Improving the predicted fit of a minibinder to a CRP-like protein

The starting design is a 67-residue minibinder with a short strand, two helices and a tail. It sits against a CRP-like cAMP-binding protein from Rhodospirillaceae.

Target sequence: MRADNHATAGTPPEGTSAGPLETMLTLTPGEVLFREGDTGDRAYVVRHGRLEVSRRFGSAEVVIAVDGPGTIVGEMALIDDSPRSATVRALETTEVTVIPKEAFQFHLARTDPVTRMLLERFVTIIRSISAENVRLILGIR

Starting binder sequence: QPERIVPSKKSFKKIKKKLYPMAEKEIEKYMDELKKSGEFDDDTLKGIRMIFYLMLHFYFNGQILSF

Modelled complex:
Amino acid sequence: MRADNHATAGTPPEGTSAGPLETMLTLTPGEVLFREGDTGDRAYVVRHGRLEVSRRFGSAEVVIAVDGPGTIVGEMALIDDSPRSATVRALETTEVTVIPKEAFQFHLARTDPVTRMLLERFVTIIRSISAENVRLILGIR
Amino acid sequence: QPERIVPSKKSFKKIKKKLYPMAEKEIEKYMDELKKSGEFDDDTLKGIRMIFYLMLHFYFNGQILSF
């Protein structure tokens, strides 16, 4: 009886990668992936290139990070269901793999409650750090 | 207008050195809250702390500042 639950209902016996290996976007230099304040319905994994992360402060746009291959962007909005906390734009030709919200939520729902609690708290901490990042950059000028 | 403010590579390094201790402080504050809640034993709290610091390590080391 319990062995059938281990097989995960509906999972095909393929044994190959589960996600769409070819769901990719290519961004040209300067192209915006998403803007601060937008509703997020997906996250992205950088495969090649570089993404610039920025936040607004008054009329200024403050660059707070540059993310390269192996990084994930946009995942925090999917964890805590908040608007995008930053604007993300390509600095050069950049390729990203798309993670739809539904796919992310499917895996999150299968995560134990303690781990979900930790992820939500970690996102809160990172959002606080991001706000301080803006302050430090402006003060260093 | 609109003004764009782009820190130098040197500035990003200095800022990361200031931000990391701030993140540690927030993690430890939360760990104290969890301990006071009585919800978790000491071994579980140790595991939770380790997960937070691992996530923090990857967060700061997953960023590339190339100029």

The binder's strand pairs with the target's backbone at Glu61 and Val63. Its first helix lies along target residues Arg121 to Ile137, and its second covers the hydrophobic patch of target Leu118, Phe122 and Ile126. All structures here are predicted, and every verdict on binding is computed from them rather than measured. Each mutant is made from, and compared with, the baseline, meaning the best design so far. Replacements are always in the binder.

The first mutant has leucine in place of Met22, serine in place of Leu54 and asparagine in place of Gly62. Met22 rests against target Glu132, Gly62 grazes target Thr71, and Leu54 has no stable partner. The combination is predicted to be neutral, and the baseline stands. The new residues touch much what the old ones did, though binder Leu56 loses target Phe122.

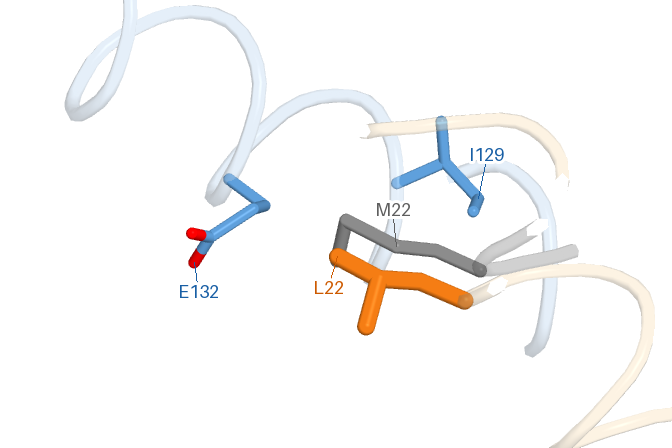
Leucine in place of Met22 near target Ile129 and Glu132, with the old side chain gray, the new one orange and the target's residues blue. Here and below, any dashes link polar atoms that lie close in one sampled model; only those that persist from model to model count as bonds in the text.

Next come valine in place of Ile5, glycine in place of Ala23 and leucine in place of Phe52. On the target, Ile5 pairs with the strand and touches Val62 and Leu138, Ala23 meets Ile129, and Phe52 covers Leu118, Arg121 and Phe122. Predicted affinity falls sharply, and the binder can no longer be placed reliably. Glycine may weaken the helix, but there are no dependable contacts to show which replacement matters.

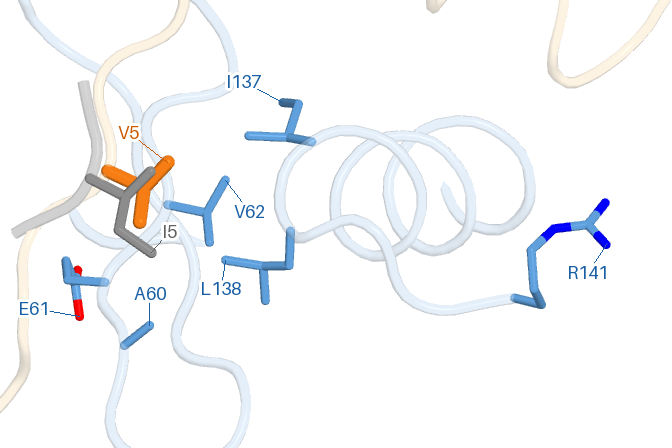
Valine in place of Ile5, with target Val62, Ile137 and Leu138.

Another mutant puts methionine in place of Ile48, threonine in place of Ile51 and glutamine in place of Ile64. The first two isoleucines touch target Leu118, while the third bonds through its backbone to target Val66 and lies against Gly68. This set is expected to help and becomes the baseline. Met48 reaches target Val114 as well as Leu118, Thr51 keeps Leu118, and Gln64 keeps the backbone bond. Methionine's longer reach may cover the patch better, though it is not tested alone.

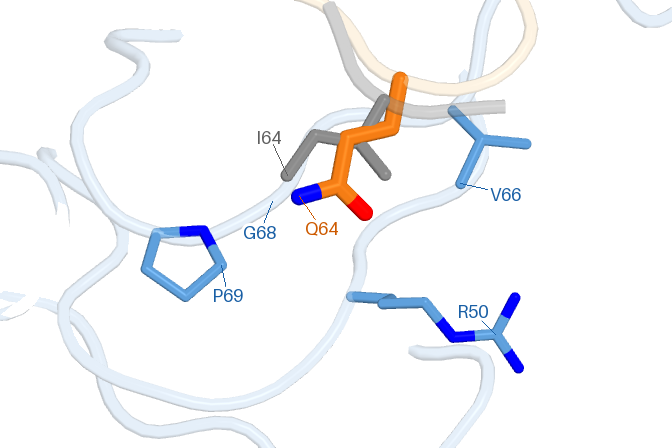
Glutamine in place of Ile64, with target Arg50, Val66 and Gly68.

Aspartate in place of Arg4 is then combined with glutamine in place of Met55 and tryptophan in place of Tyr59. Arg4 forms salt bridges with target Glu52 and Glu61, Met55 touches target Leu118 and Phe122, and Tyr59 touches target Ile126. The result is predicted to be strongly deleterious. The binder shifts, the salt bridges vanish and Gln55 loses Leu118, although Trp59 adds Phe122. An acid facing glutamates and a polar group on a greasy patch are both plausible causes.

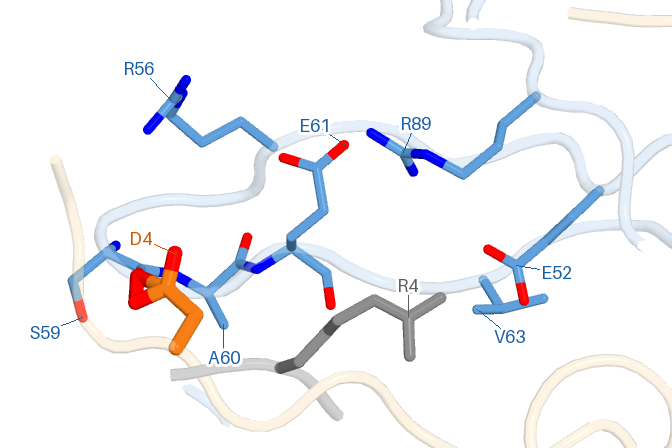
Aspartate in place of Arg4, with target Glu52, Glu61 and Arg89.

A single replacement follows, lysine in place of Ser11, a first-helix residue with no lasting target contact. Predicted affinity rises, and Lys11 joins the baseline. It lies against target Ile137 and hydrogen bonds to that residue's backbone. The gain belongs to this replacement, probably because lysine is long enough to offer its amine to a carbonyl near the end of the target's helix.

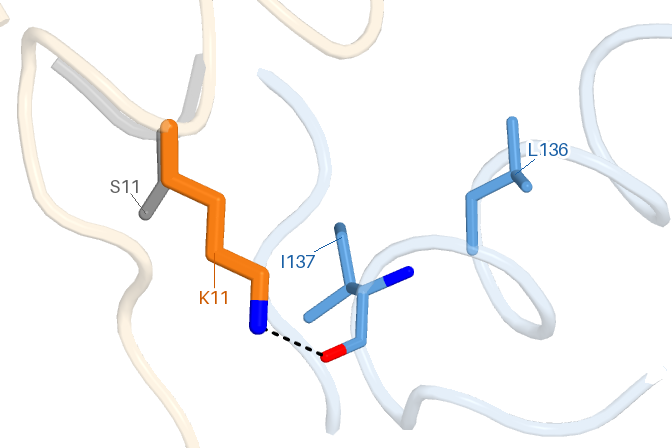
Lysine in place of Ser11, with target Leu136 and Ile137.

The next mutant carries lysine in place of the salt-bridging Arg4, glutamine in place of Phe12 and valine in place of Ile15. Phe12 leans on target Val63 and Ile64, and Ile15 on target Leu136 and Ile137. These replacements are expected to hurt. Val15 keeps its partners, but Lys4 retains only the bridge to Glu52 and Gln12 comes away from the target. Losing the aromatic ring and part of the charge pairing could each contribute.

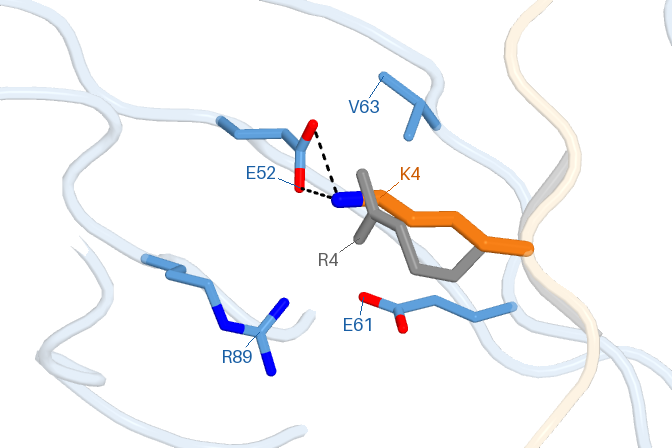
Lysine in place of Arg4, with target Glu52, Glu61, Val63 and Arg89.

Aspartate in place of Glu3 alters a strand residue whose backbone bonds to target Ser59 and Glu61. Predicted affinity holds steady, so Glu3 stays. Asp3 keeps the Glu61 bond, loses Ser59 and touches target Ala60. Pairing through the backbone probably depends little on the acid's length.

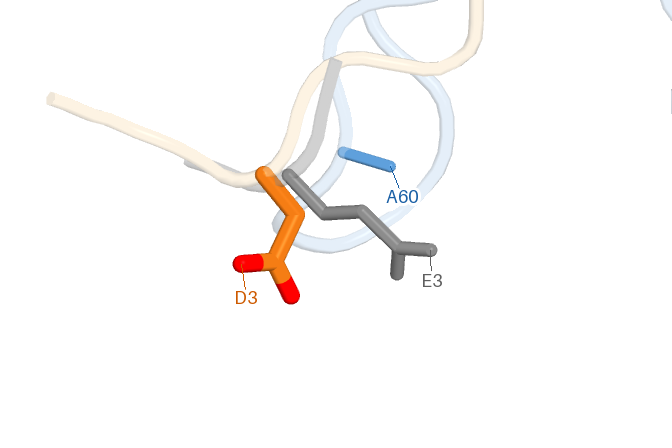
Aspartate in place of Glu3, beside target Ala60.

Isoleucine in place of Glu3 is tried with arginine in place of Lys11 and isoleucine in place of Tyr59. Glu3 pairs with the target strand, Lys11 holds target Ile137, and Tyr59 now spans target Phe122 and Ile126. A large drop in affinity is predicted. Ile3 preserves the pairing and Arg11 adds a bond to the backbone of target Leu136, whereas Ile59 loses Ile126. The smaller residue at 59 is a suspect, but the contacts explain the drop only partly.

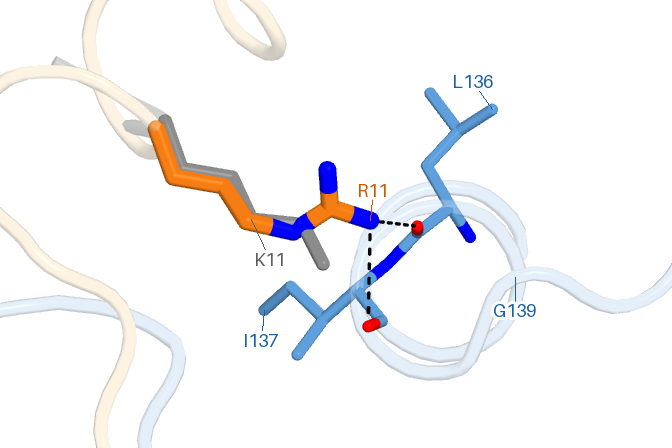
Arginine in place of Lys11, with target Leu136, Ile137 and Gly139.

Now the binder takes alanine in place of Leu19, leucine in place of Ala23 and isoleucine in place of Phe60. Leu19 nestles among target Ile129, Glu132, Asn133 and Leu136, while Ala23 touches Ile129 and Phe60 only brushes it. This is expected to hurt badly, and no trustworthy bound arrangement emerges. Removing bulk at 19 while adding it at 23 may spoil the fit between the helices.

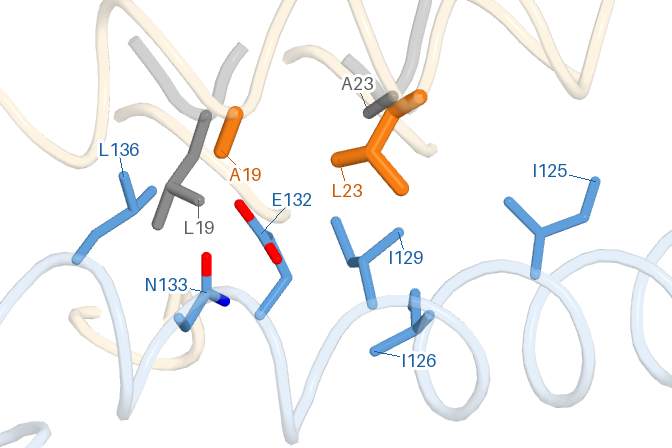
Alanine in place of Leu19 and leucine in place of Ala23, with target Ile125, Ile129, Asn133 and Leu136.

Leucine in place of Pro7 comes with histidine in place of Thr51 and valine in place of Leu56. Pro7 sits between target Val63 and Ile137, Thr51 touches target Leu118, and Leu56 touches target Phe122. Predicted affinity falls steeply. His51 and Val56 keep those partners, but Leu7 loses Val63, and binder Lys11 and Phe12 lose Ile137 and Val63 respectively. Proline's rigid ring may be what positions the start of the first helix.

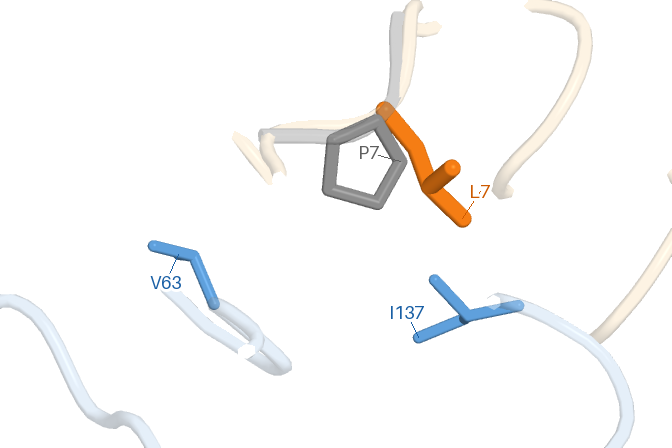
Leucine in place of Pro7, with target Val63 and Ile137.

The following mutant has lysine in place of Glu26, lysine in place of Phe58 and proline in place of Leu65. Of these, only Glu26 has a steady partner in the baseline, target Ile125. The trio is predicted to be beneficial and is carried forward. Lys26 keeps Ile125 and adds a hydrogen bond to target Ser128, while Lys58 and Pro65 make no regular contact. A positive charge may also suit nearby target Glu132, though the other replacements could help indirectly.

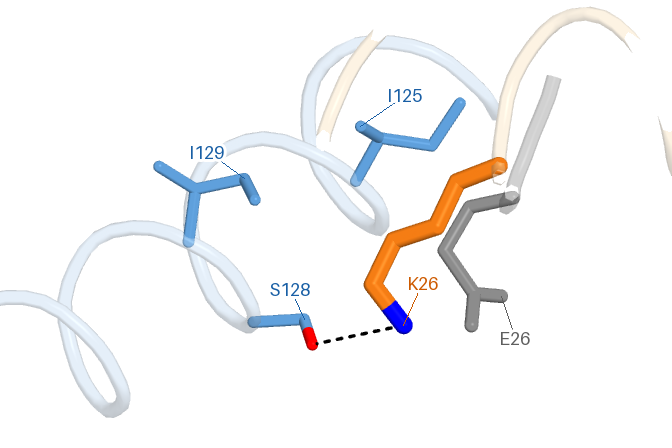
Lysine in place of Glu26, with target Ile125, Ser128 and Ile129.

Serine in place of Pro7, glutamate in place of Ala23 and methionine in place of Leu56 alter the contacts with target Val63 and Ile137, Ile129, and Phe122, respectively. The mutant is predicted to be highly deleterious, and its position on the target is uncertain. A charge against Ile129 is probably costly. Glycine, leucine and glutamate at 23 have each accompanied an unreliable pose, suggesting a snug site for alanine, although none is tested alone.

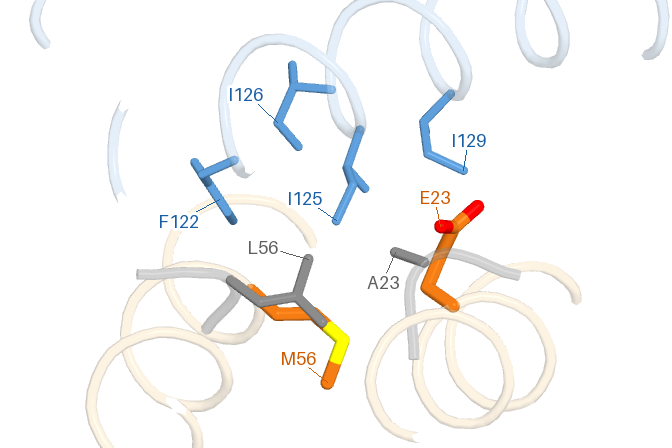
Glutamate in place of Ala23 and methionine in place of Leu56, laid onto the baseline's pose beside target Phe122, Ile126 and Ile129.

Valine in place of Ile5 returns, with glutamate in place of both Lys29 and Thr44. Ile5 pairs with the target strand and touches its Ala60 and Val62, along with Leu138; the others have no steady partners. Predicted affinity is about unchanged, and the baseline stays. Val5 keeps the pairing and Leu138 and Val62, so this smaller strand-favoring residue appears adequate.

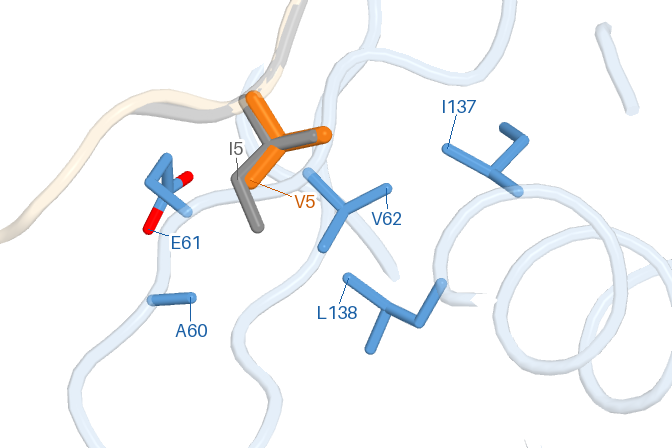
Valine in place of Ile5, with target Ala60, Val62 and Leu138.

Next are tyrosine in place of Phe12, asparagine in place of Lys18 and phenylalanine in place of Leu56. On the target, Phe12 covers Val63 to Ala65, Lys18 lies along Leu136, and Leu56 meets Phe122. Together they are expected to hurt considerably. Tyr12 only skims target Ile64, Asn18 nearly leaves Leu136, and Phe56 moves to target Ile126. As with glutamine earlier, a polar group at 12 may fit poorly against this nonpolar surface.

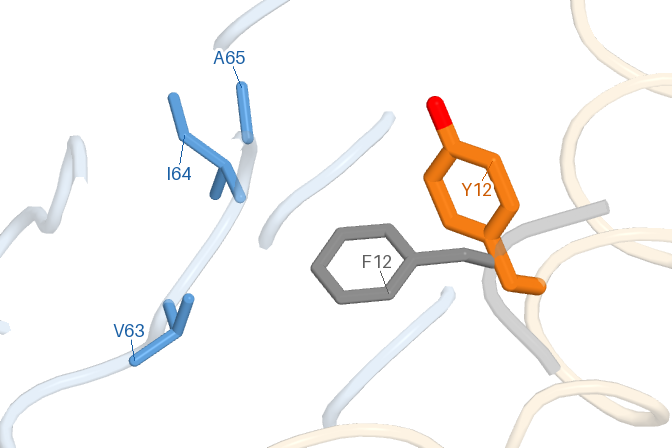
Tyrosine in place of Phe12, with target Val63, Ile64 and Ala65.

Methionine in place of both Glu3 and Phe40 accompanies tyrosine in place of Phe52. Glu3 pairs with the target strand, Phe40 grazes target Val114 and Met117, and Phe52 covers target Leu118, Arg121 and Phe122. Predicted affinity falls a long way. Met3 loses the bond to target Ser59, yet Met40 sits closer and Tyr52 adds a hydrogen bond to the backbone of Leu118. The contacts offer no clear explanation, though burying a hydroxyl may cost more than its bond repays.

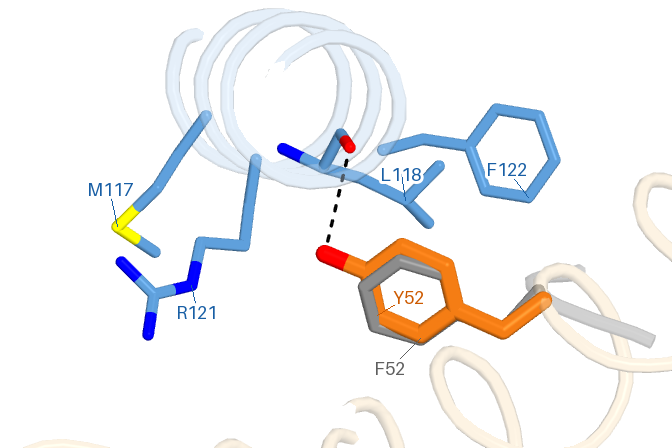
Tyrosine in place of Phe52, with target Met117, Leu118, Arg121 and Phe122.

Another combination is arginine in place of Lys26, leucine in place of Phe52 and isoleucine in place of Ser66. Lys26 meets target Ile125 and Ser128, Phe52 lies on the hydrophobic patch, and Ser66 has a backbone hydrogen bond with target Arg50. This is expected to help, giving a new baseline. Arg26 keeps those partners and adds target Ile129 and a salt bridge to Glu132, a plausible source of gain. Leu52 retains Leu118 and Phe122, while Ile66 has no settled contact.

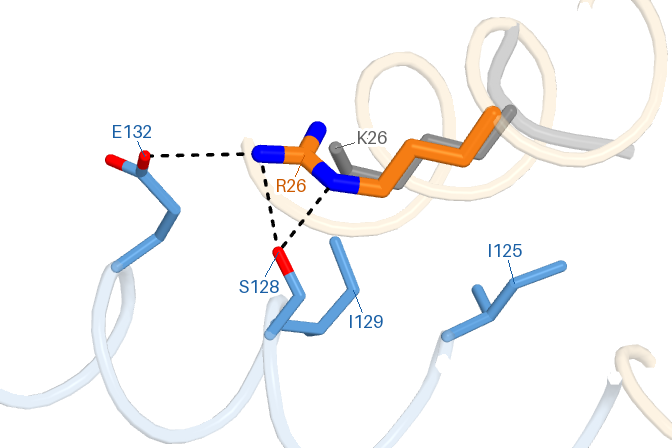
Arginine in place of Lys26, with target Ile125, Ser128, Ile129 and Glu132.

The first helix then receives glutamate in place of Lys11, lysine in place of Ile15 and alanine in place of Leu19. The old residues together grip the target helix from Ile129 to Ile137. The change is predicted to be severely deleterious. Glu11 cannot donate the hydrogen bond to Ile137, Ala19 hardly reaches the target, and Lys15 gives up Leu136 while bonding to the backbone of target Ile64. Binder Arg26 also loses its salt bridge. Reduced hydrophobic cover probably outweighs the new bond.

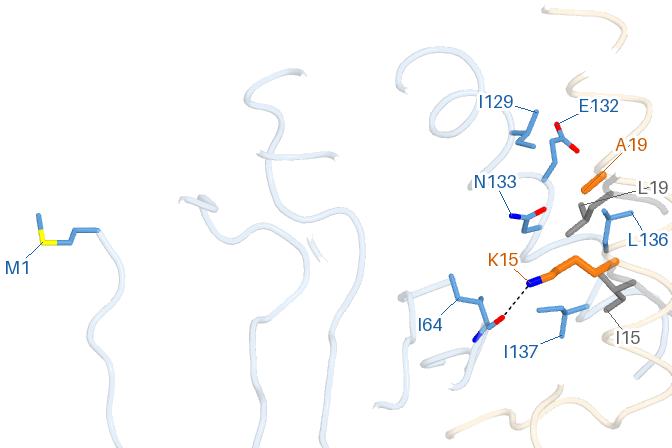
Lysine in place of Ile15 and alanine in place of Leu19, with target Ile64, Ile129, Asn133, Leu136 and Ile137.

Valine in place of Ile5, in the paired strand, now joins serine in place of Leu54 and arginine in place of Gln63, neither of which has a steady target contact. Predicted affinity rises, and all three enter the baseline. Val5 keeps its pairing and target Leu138, and Ser54 stays clear. Arg63 forms a salt bridge with target Asp67, touches Thr71 and bonds backbone to backbone with Ile72. Binder Pro65 settles on target Ile72, and binder Ile66 on target Leu119 and Phe122. Since Val5 and Ser54 each appeared in neutral mutants, anchoring of the tail by Arg63 is the likeliest reason.

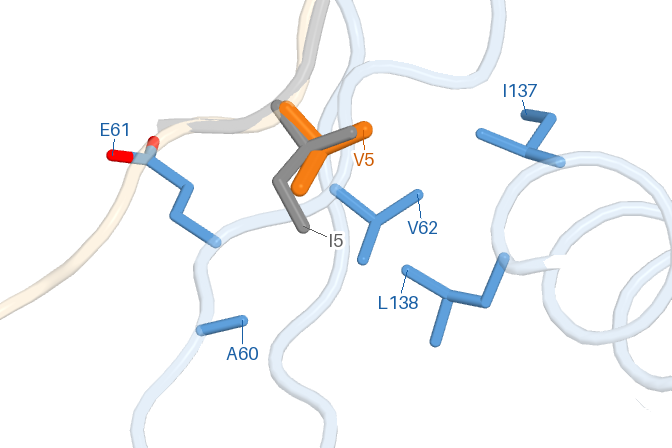
Valine in place of Ile5, with target Glu61, Val62 and Leu138.

A further mutant has asparagine in place of Glu3, leucine in place of Met22 and lysine in place of Arg26. Glu3 pairs with target Glu61, Met22 touches target Glu132, and Arg26 forms a salt bridge with that same glutamate. The effect is predicted to be neutral, leaving the baseline in place. Asn3 and Leu22 keep their partners, and Lys26 retains target Ile125, Ser128 and Ile129 without the bridge, which suggests that the bridge is dispensable here.

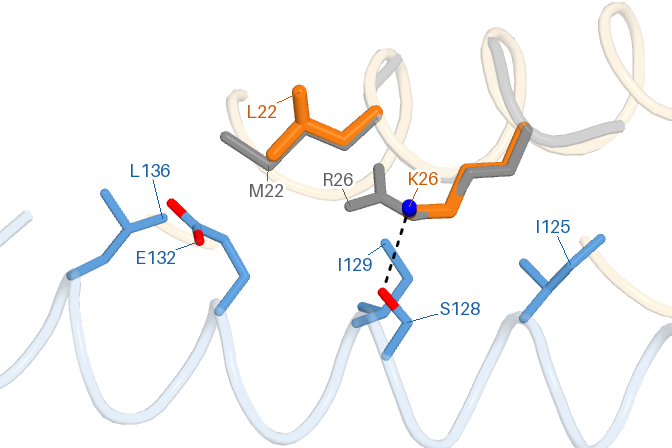
Lysine in place of Arg26 and leucine in place of Met22, with target Ile125, Ser128, Ile129 and Glu132.

The best design overall is thus the baseline that introduced Arg63. It differs from the start by Val5, Lys11, Arg26, Met48, Thr51, Leu52, Ser54, Lys58, Arg63, Gln64, Pro65 and Ile66. Its predicted affinity is far higher, and its interface is modelled with confidence.

Final binder sequence: QPERVVPSKKKFKKIKKKLYPMAEKRIEKYMDELKKSGEFDDDTLKGMRMTLYSMLHKYFNGRQPIF

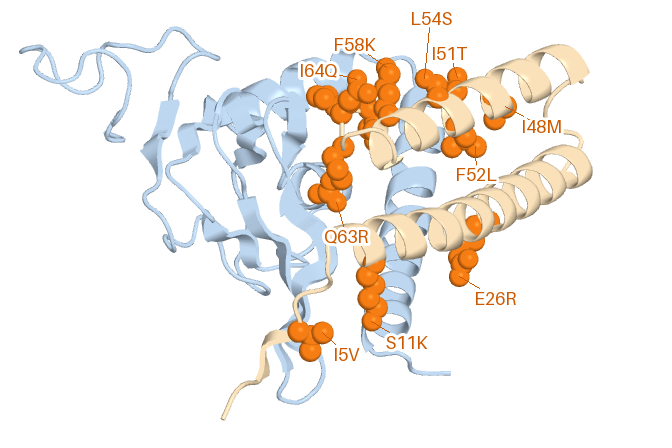
The final complex, with the target pale blue, the binder pale orange and side chains that differ from the start as orange spheres.

Against this target, the predictions favor a paired binder strand with arginine at 4 facing target Glu52 and Glu61, isoleucine or valine at 5, and proline at 7. Along the first helix they favor lysine at 11 for the backbone of target Ile137, phenylalanine at 12, substantial hydrophobic residues at 15 and 19, alanine at 23, and a long basic residue at 26 near target Ser128. The patch around target Leu118, Phe122 and Ile126 appears to suit methionine at binder positions 48 and 55, leucine at 52 and 56, and tyrosine at 59. In the tail, arginine at 63 meets target Asp67, while Ile66 and Phe67 cover target Leu119 and its hydrophobic neighbors.

The predictions disfavor an acid at binder positions 4 or 11, loss of Pro7, shrinking Leu19, replacing Ala23, and adding polar groups at 12, 15, 52 or 55. These warnings come from combined replacements, so each is an inference about where to be cautious.